Engineer: A loop tyrosine stands out at this site, on a glycosyltransferase from a viral metagenome, possibly just one domain of it. The target sequence is MLITKKFNHGLGILPVSLFVELCSPNLDINKLYKEITDTRCNDIIFFNNISENADCLRWILPRLISDGCFVSLVMKHDILYDLPCNRVICFLNCSSFQSEFKKTKLQLFTENDIVVVYGDFVIDRINKCLNLLKKIELKSKVLFYYKDRNELTALLDNGIDFVFPYEGKLFIT

The starting antibody Fv, numbered sequentially along each chain, is VH: EVQLVESGGGLVQPGGSLRLSCAASGFTIGNYYMSWVRQAPGKGLEWVSLIEAFGSDTYYADSVKGRFTISRDNSKNTLYLQMNSLRAEDTAVYYCARDLFMRLPGTLAVWGQGTLVTVSS VL: DIQMTQSPSSLSASVGDRVTITCQASQDSLIYVNWYQQKPGKAPKLLIYDDDKLQTGVPSRFSGSGSGTDFTFTISSLQPEDIATYYCQQHFGRRLTFGQGTKVEIK

The predicted pose of the binder on its target:
């Protein structure tokens, strides 16, 4: 059984969105579709266990998009490109950025896509990430996560695997 | 079964216009990046145009930009290439192709049989 | 646009021979390279994608490798049905570029 959550995403980066956490590999597709459509929210973000639920998602995602929903998938470096969506929100670890970079095909991302770089930031790692991103003329927004222990803990307690930008000194779009 | 069938090729004079169609079956055309690729007689493959999945953004090779327009009609599951101001160098077999992935362009996994366009006085 | 220079332009080999075709990109831009087979009078067929991944239903005698600007396509043991023209193709952004092709014949 999936647990569906709704957040007011008032940070000014994304519209108010329905967050759908995929908690179980044995999804009830019809129940999930009804729960989503009953919210009447047009901006849907799926996160956690994307690959474990890929078969279910191959059914539900095209139908949501055909209904006029804007669908986002939160994924790490091993992106499932056979899943339809309007936006990928891709989390890349700063310390392993170079090895994850080619696997994600970032140069093919659109302006709708979002890259979130996380991990222990030191200036040398940040500069390496920026230099690689400049080489490919990346079209997507790039967000660097600065750890805020309270915000990170709250997101993890709700099963969210991604972070939004913390207002800090380093914000790159 | 996934299939693409081109039509609308033929003989046209320089400066003329022609519209190619590509009928898709076995999949929803709006969910995939779609391309036109051409091959002049005895020559290699040349990418012509691309339309984005889940949208209407279009991209063109420099040789056809401003003269050709790619479009699709999702209700008819059909891709189009409107060719205007045709030149002799546009003579080729025109293929439509579907990308392998719904999310990414650039890997042409499904091809039609092609339709011949001849531009000659 | 990134140019793809394919070598050789043609080759002849015997059944069972190892065949190697190379493609060189004009820039090191973190491109991905695909390989296609085209038999006379037929549409191209995708064999290898993302440098080294085998497309579903393609025999394992076909392989790809390479990085940076240098990419290689190999037929480990040439078969009679492999007579075709082979194309490399790169993509970067929303623009695709093909090599000029390599015609493979049986001696």
């Amino acid at each position: 059984m999936l647990i569906t959550k709704k957040f007011n995403h008032g940070l000014g980066i994304l519209p108010v969105s329905l967050f759908v956490e995929l908690c179980s590999p044995n999804l009830d597709i019809n129940k999930l579709y009804k729960e989503i459509t009953d919210t009447r929210c047009n901006d849907i973000i799926f996160f956690n266990n994307i690959s474990e639920n890929a078969d279910c998602l191959r059914w539900i995602l095209p139908r949501l998009i055909s209904d006029g929903c804007f669908v986002s998938l939160v994924m790490k470096h091993d992106i499932l490109y056979d899943l339809p969506c309007n936006r990928v929100i891709c989390f890349l670890n700063c310390s392993s950025f170079q090895s994850e970079f080619k696997k994600t095909k970032l140069q093919l991302f659109t302006e709708n896509d979002i890259v979130v770089v996380y991990g222990d930031f030191v200036i040398d790692r940040i500069n390496k990430c920026l230099n690689l991103l400049k080489k490919i003329e990346l079209k997507s927004k790039v967000l660097f996560y600065y750890k805020d222990r309270n915000e990170l803990t709250a997101l993890l307690d709700n099963g969210i695997d991604f972070v939004f930008p913390y207002e800090g000194k380093l914000f790159i779009t | 079964e996934v299939q693409l069938v081109e039509s609308g090729g033929g003989l046209v004079q320089p400066g003329g216009s022609l519209r190619l169609s590509c009928a898709a079956s076995g999949f929803t055309i709006g969910n995939y990046y779609m391309s036109w690729v051409r091959q002049a007689p005895g020559k290699g493959l040349e990418w012509v145009s691309l339309i984005e999945a889940f949208g209407s953004d279009t991209y063109y090779a420099d040789s056809v930009k401003g003269r050709f327009t790619i479009s699709r009609d999702n209700s008819k599951n059909t891709l189009y290439l409107q060719m205007n101001s045709l030149r002799a160098e546009d003579t080729a077999v025109y293929y439509c192709a579907r990308d392998l992935f719904m999310r990414l362009p650039g890997t042409l996994a499904v091809w039609g049989q092609g339709t011949l366009v001849t531009v000659s006085s | 646009d990134i140019q793809m220079t394919q070598s050789p332009s043609s080759l002849s080999a015997s059944v069972g021979d190892r065949v190697t075709i190379t493609c060189q990109a004009s820039q090191d831009s973190l491109i991905y390279v695909n390989w296609y087979q085209q038999k006379p009078g037929k549409a191209p067929k995708l064999l290898i994608y993302d440098d080294d991944k085998l497309q579903t239903g393609v025999p394992s005698r076909f392989s790809g490798s390479g990085s940076g600007t240098d990419f290689t396509f190999t037929i480990s043991s040439l078969q009679p049905e492999d007579i075709a023209t082979y194309y490399c193709q790169q993509h970067f952004g929303r623009r695709l570029t093909f090599g000029q092709g390599t015609k493979v014949e049986i001696k």

How do they meet?

Analyst: Every structure and outcome here is a model's prediction, with no laboratory measurement behind it. That tyrosine, target Y81, lies against VH F101, R103 and L104 of CDR-H3. VH R103 also forms a salt bridge with target D113, while VL D50 and D51 pair with target K105 and K102.

Engineer: What do VH N31Y and VL R94F do?

Analyst: Predicted affinity is much higher, and this variant becomes the template, the design to beat. In CDR-H1, an asparagine without a lasting contact becomes a tyrosine resting on target P62 and P84. In CDR-L3, phenylalanine gives up arginine's hydrogen bond to the target L108 backbone but lies against L108 and K139. Covering prolines with a ring and removing a positive charge near lysine could both help; their shares are unknown.

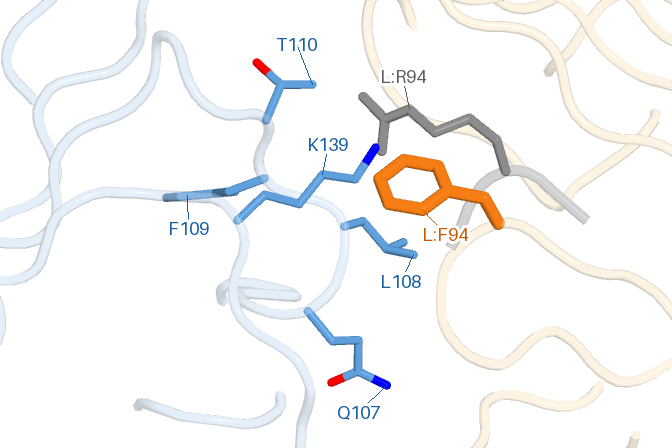
VL R94F near target L108 and K139, with the old side chain gray, the new one orange and target residues blue. Dashes in these pictures mark polar contacts in a single prediction; the text follows the consensus of the predictions, so the two can differ.

Engineer: And VH D57S with VL Y32Q?

Analyst: Predicted affinity is about level, so the template stays. Serine in CDR-H2 loses a salt bridge to target K139 but also removes a like charge near E111, which may compensate. Glutamine in CDR-L1 only grazes target K102 and K105, losing tyrosine's packing and its hydrogen bond to the K102 backbone, while VL S29 and I31 gain contacts with target Q107.

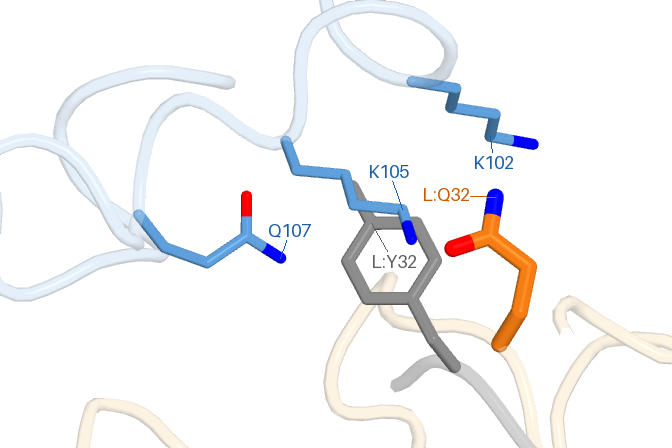
VL Y32Q beside target K102, K105 and Q107.

Engineer: How about VH R103K with VL F94L?

Analyst: The pair is computed to be strongly unfavorable. Lysine keeps the salt bridge to target D113 but lacks arginine's hydrogen bond to the C85 backbone. Leucine still meets target L108 and K139, though with a smaller surface. Charge and greasiness alone apparently fall short at one or both positions.

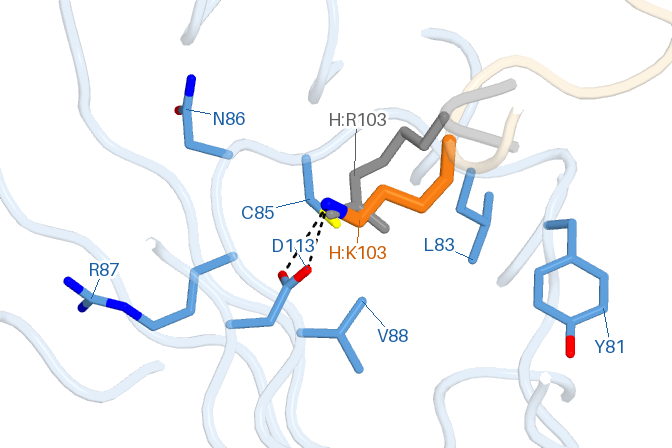
VH R103K with target C85, V88 and D113.

Engineer: What follows from VH Y59N and VL G93S?

Analyst: By the model, binding is about as likely as before, and neither is kept. The shorter asparagine drops a CDR-H2 hydrogen bond to target K139. Serine brushes target E137, where glycine brushed Q107 and L108. Both positions seem peripheral.

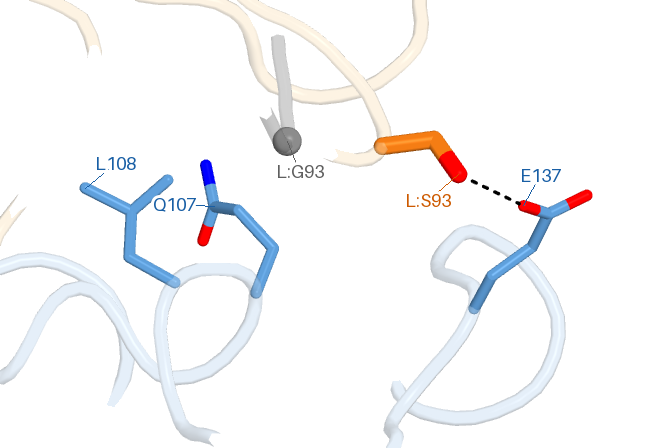
VL G93S near target Q107, L108 and E137.

Engineer: Suppose the mutations are VH Y31H and VH D57A?

Analyst: That variant is far less likely to bind, by the model. Histidine hardly reaches target P62 and leaves P84, while alanine loses the K139 salt bridge. Since the serine variant tolerated losing that bridge, I suspect the smaller, more polar ring, though neither mutation is isolated.

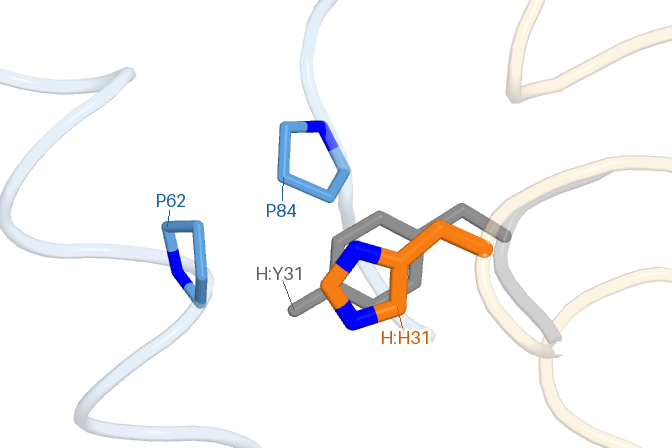
VH Y31H beside target P62 and P84.

Engineer: What about VH R103P and VL Y32F?

Analyst: Predicted affinity is far lower, and the model cannot place the antibody reliably, so new contacts are unknown. Proline cannot supply arginine's salt bridge to target D113 and constrains CDR-H3. Phenylalanine lacks the hydroxyl for bonding to the target K102 backbone, but the glutamine variant managed without that bond, making proline the likelier cause.

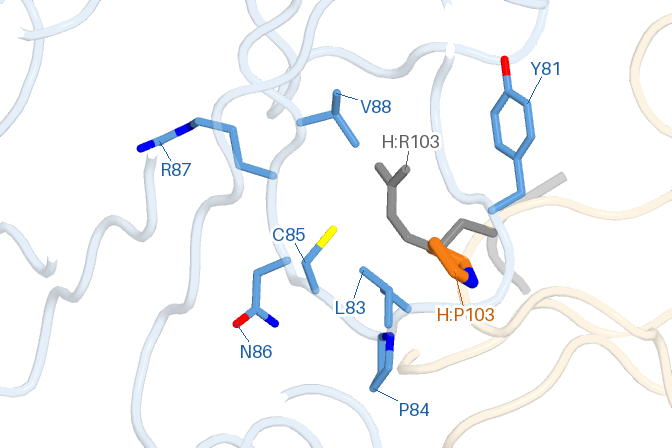
VH R103P near target Y81, P84 and C85.

Engineer: Take VH Y33L with VL Y32E.

Analyst: Together they are computed to be very unfavorable, with no dependable docking. VH Y33 only skims target T110, so its contacts explain little. Glutamate might seem suited to target K102 and K105, but it removes the ring lying along them and adds charge near VL D50 and D51, a possible cost.

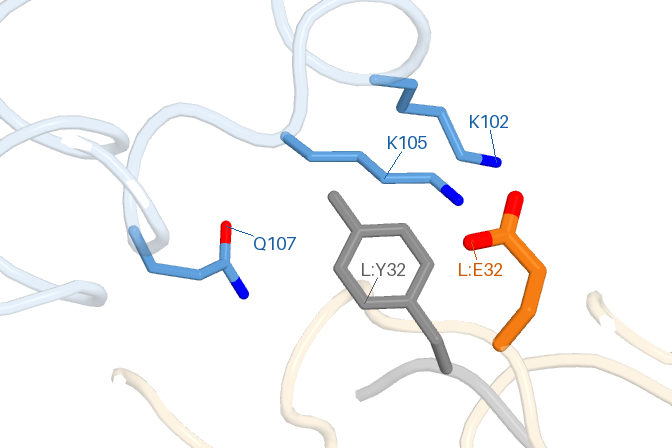
VL Y32E with target K102, K105 and Q107.

Engineer: Where do VH R103F and VL D51Y lead?

Analyst: To much lower predicted affinity and an uncertain binding arrangement. Both replace a charge with a ring, forfeiting the template's salt bridges from VH R103 to target D113 and from VL D51, in CDR-L2, to target K102. Aromatic bulk is probably a poor substitute for those pairings.

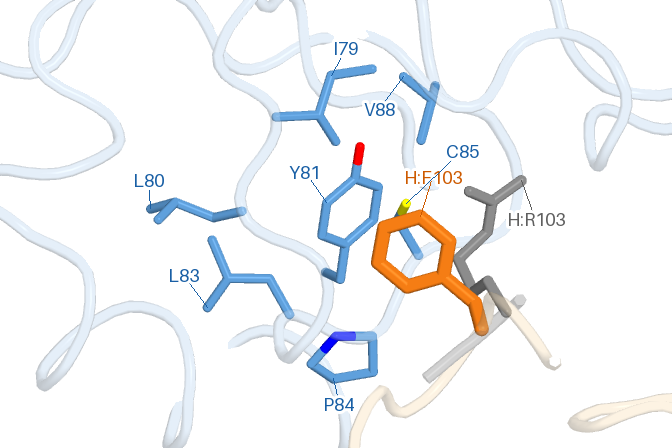
VH R103F among target Y81, P84, C85 and V88.

Engineer: And the neighbors VH F101Q and VH M102P?

Analyst: The model finds binding much less likely and settles on no trustworthy placement. In the template, VH F101 leans on target Y81, while VH M102 bonds to Y81 backbone to backbone and lies along D82, L83 and P84. Glutamine removes the ring, and proline has no amide hydrogen to donate, so both could undo this grip.

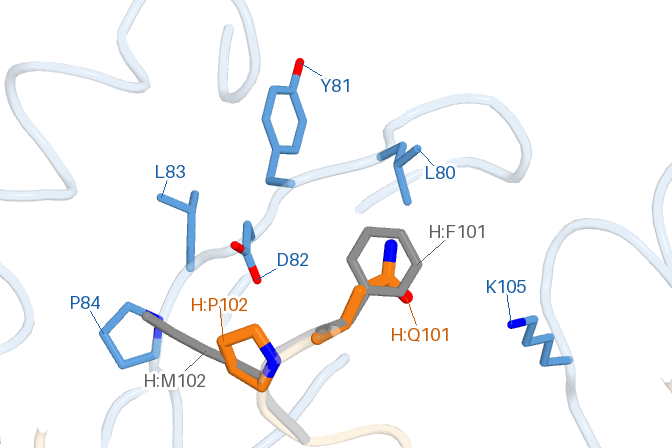
VH F101Q and M102P beside target Y81, D82, L83 and P84.

Engineer: What if VH E52D accompanies VH L104V?

Analyst: Predicted affinity is sharply lower, with the complex's geometry left unresolved. Both side chains shorten. Aspartate retains the negative charge that sits near target E111 in the template. Valine may be too short to span target Y81 and L108 as leucine does, but that is inference.

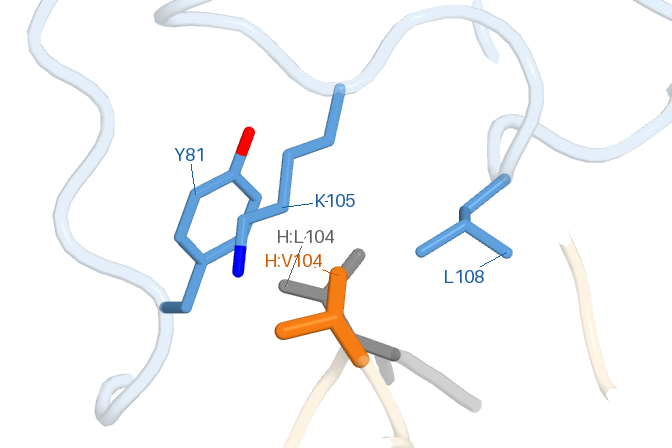
VH L104V with target Y81, K105 and L108.

Engineer: How do VH R103S and VL I31L fare?

Analyst: The combination is computed to be markedly unfavorable. Serine makes only glancing contact around target C85, losing the backbone hydrogen bond and the D113 salt bridge. Leucine preserves isoleucine's backbone hydrogen bond to target K102, so suspicion falls on the missing arginine.

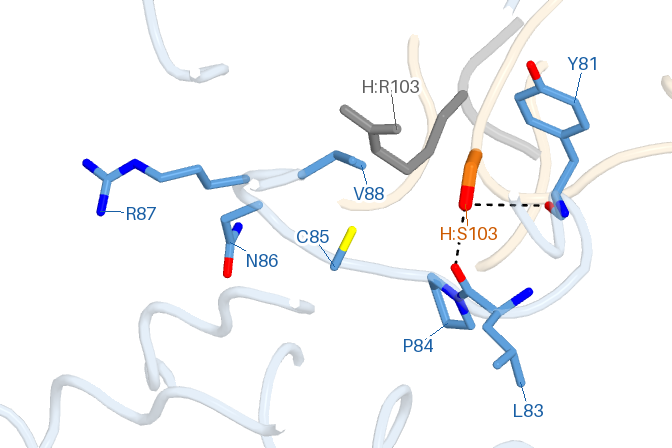
VH R103S near target Y81, L83, P84 and C85.

Engineer: What about VL L30G with VL I31L?

Analyst: This variant is more likely to bind, by the model, and becomes the template. Glycine sheds leucine's contacts with target F101 and K135 but keeps the backbone hydrogen bond to Q107. VL L31 now nestles against target Q107 and L108, and both it and VL Y32 lose their hydrogen bonds to target K102. Glycine may let CDR-L1 shift, since I31L without it did not settle there.

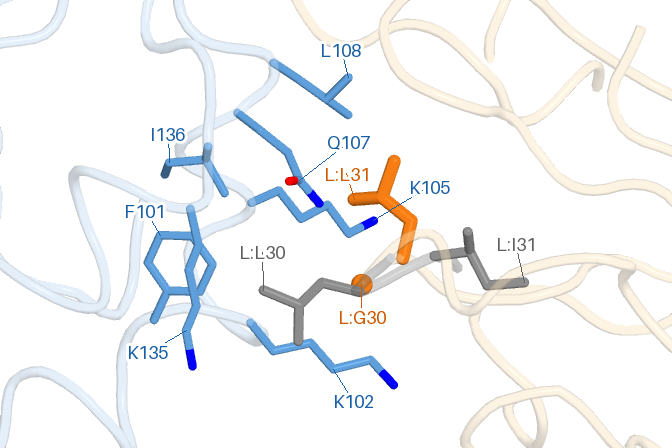
VL L30G and I31L with target F101, K102, Q107 and L108.

Engineer: On that template, what do VH D57Y and VH T107Q do?

Analyst: Predicted affinity is much lower. Tyrosine trades the target K139 salt bridge for packing and a hydrogen bond with E111. Glutamine in CDR-H3 just reaches target K105, where threonine had no regular partner. VL G30 and L31 also lose contacts with target Q107, so the new interactions may come with a less suitable fit.

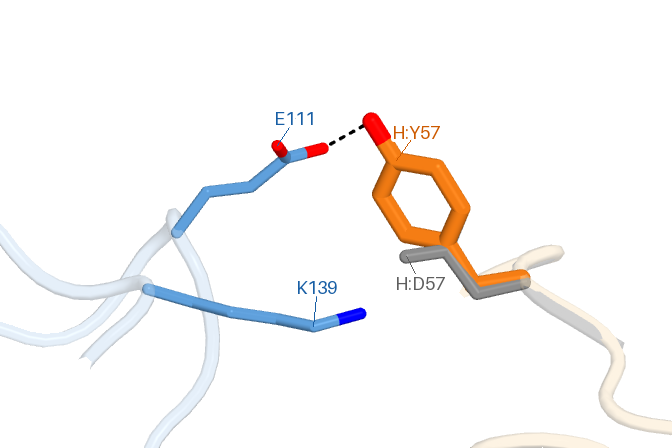
VH D57Y between target E111 and K139.

Engineer: And VH D57Y with VH F101M?

Analyst: It is far less likely to bind, by the model. Here tyrosine loses the target K139 salt bridge and finds no stable replacement, while methionine still touches target Y81 as phenylalanine did. Both D57Y variants fare poorly, which suggests bulk is unwelcome there, although each carries another mutation.

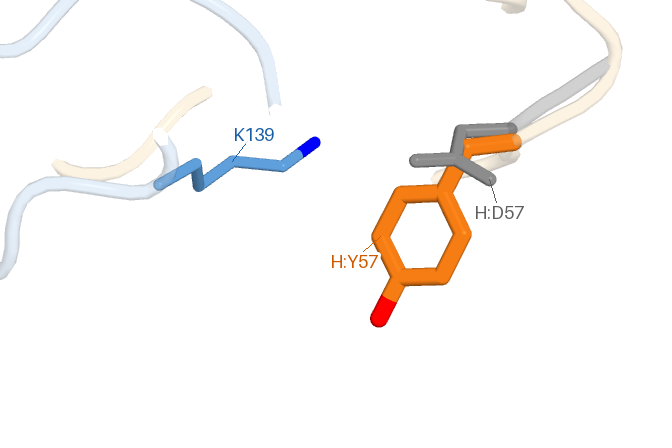
VH D57Y near target K139.

Engineer: Which design comes out best overall?

Analyst: The one carrying VH N31Y and VL L30G, I31L and R94F. Its modelled interface is confident, and its predicted affinity is much higher than the start's. Its sequence is VH: EVQLVESGGGLVQPGGSLRLSCAASGFTIGYYYMSWVRQAPGKGLEWVSLIEAFGSDTYYADSVKGRFTISRDNSKNTLYLQMNSLRAEDTAVYYCARDLFMRLPGTLAVWGQGTLVTVSS VL: DIQMTQSPSSLSASVGDRVTITCQASQDSGLYVNWYQQKPGKAPKLLIYDDDKLQTGVPSRFSGSGSGTDFTFTISSLQPEDIATYYCQQHFGFRLTFGQGTKVEIK

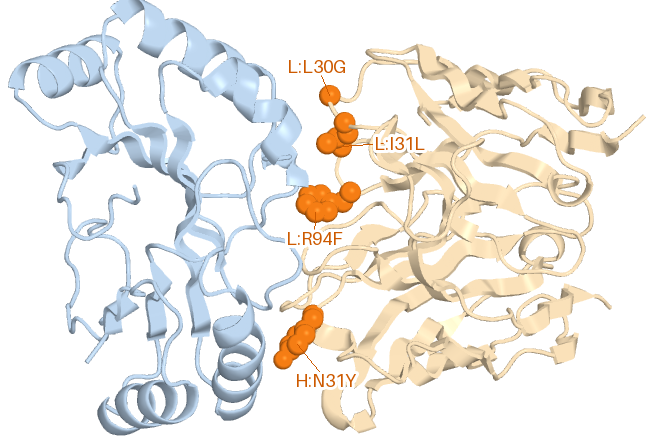
The whole final complex, target pale blue and binder pale orange, with side chains that differ from the start as orange spheres.

Engineer: So what does this target want from a binder?

Analyst: The predictions favor keeping CDR-H3 intact along target Y81 to C85: an aromatic VH F101, VH M102 with its backbone bond, VH R103 reaching both C85 and D113, and VH L104 spanning Y81 and L108. They favor rings at VH Y31 and F54 over the target P84 patch, and hydrophobic VL L31 and F94 against target L108, with glycine at VL 30. The best design also retains VL D50 opposite target K105 and VH D57 opposite K139, while VH 59 and VL 93 seem more forgiving.

They argue against replacing VH R103, even with lysine, putting proline into the CDR-H3 contact stretch, shrinking VH Y31 or L104, placing tyrosine at VH 57, or restoring a positive charge at VL 94. Because the mutations come in pairs, each single-position preference remains an inference.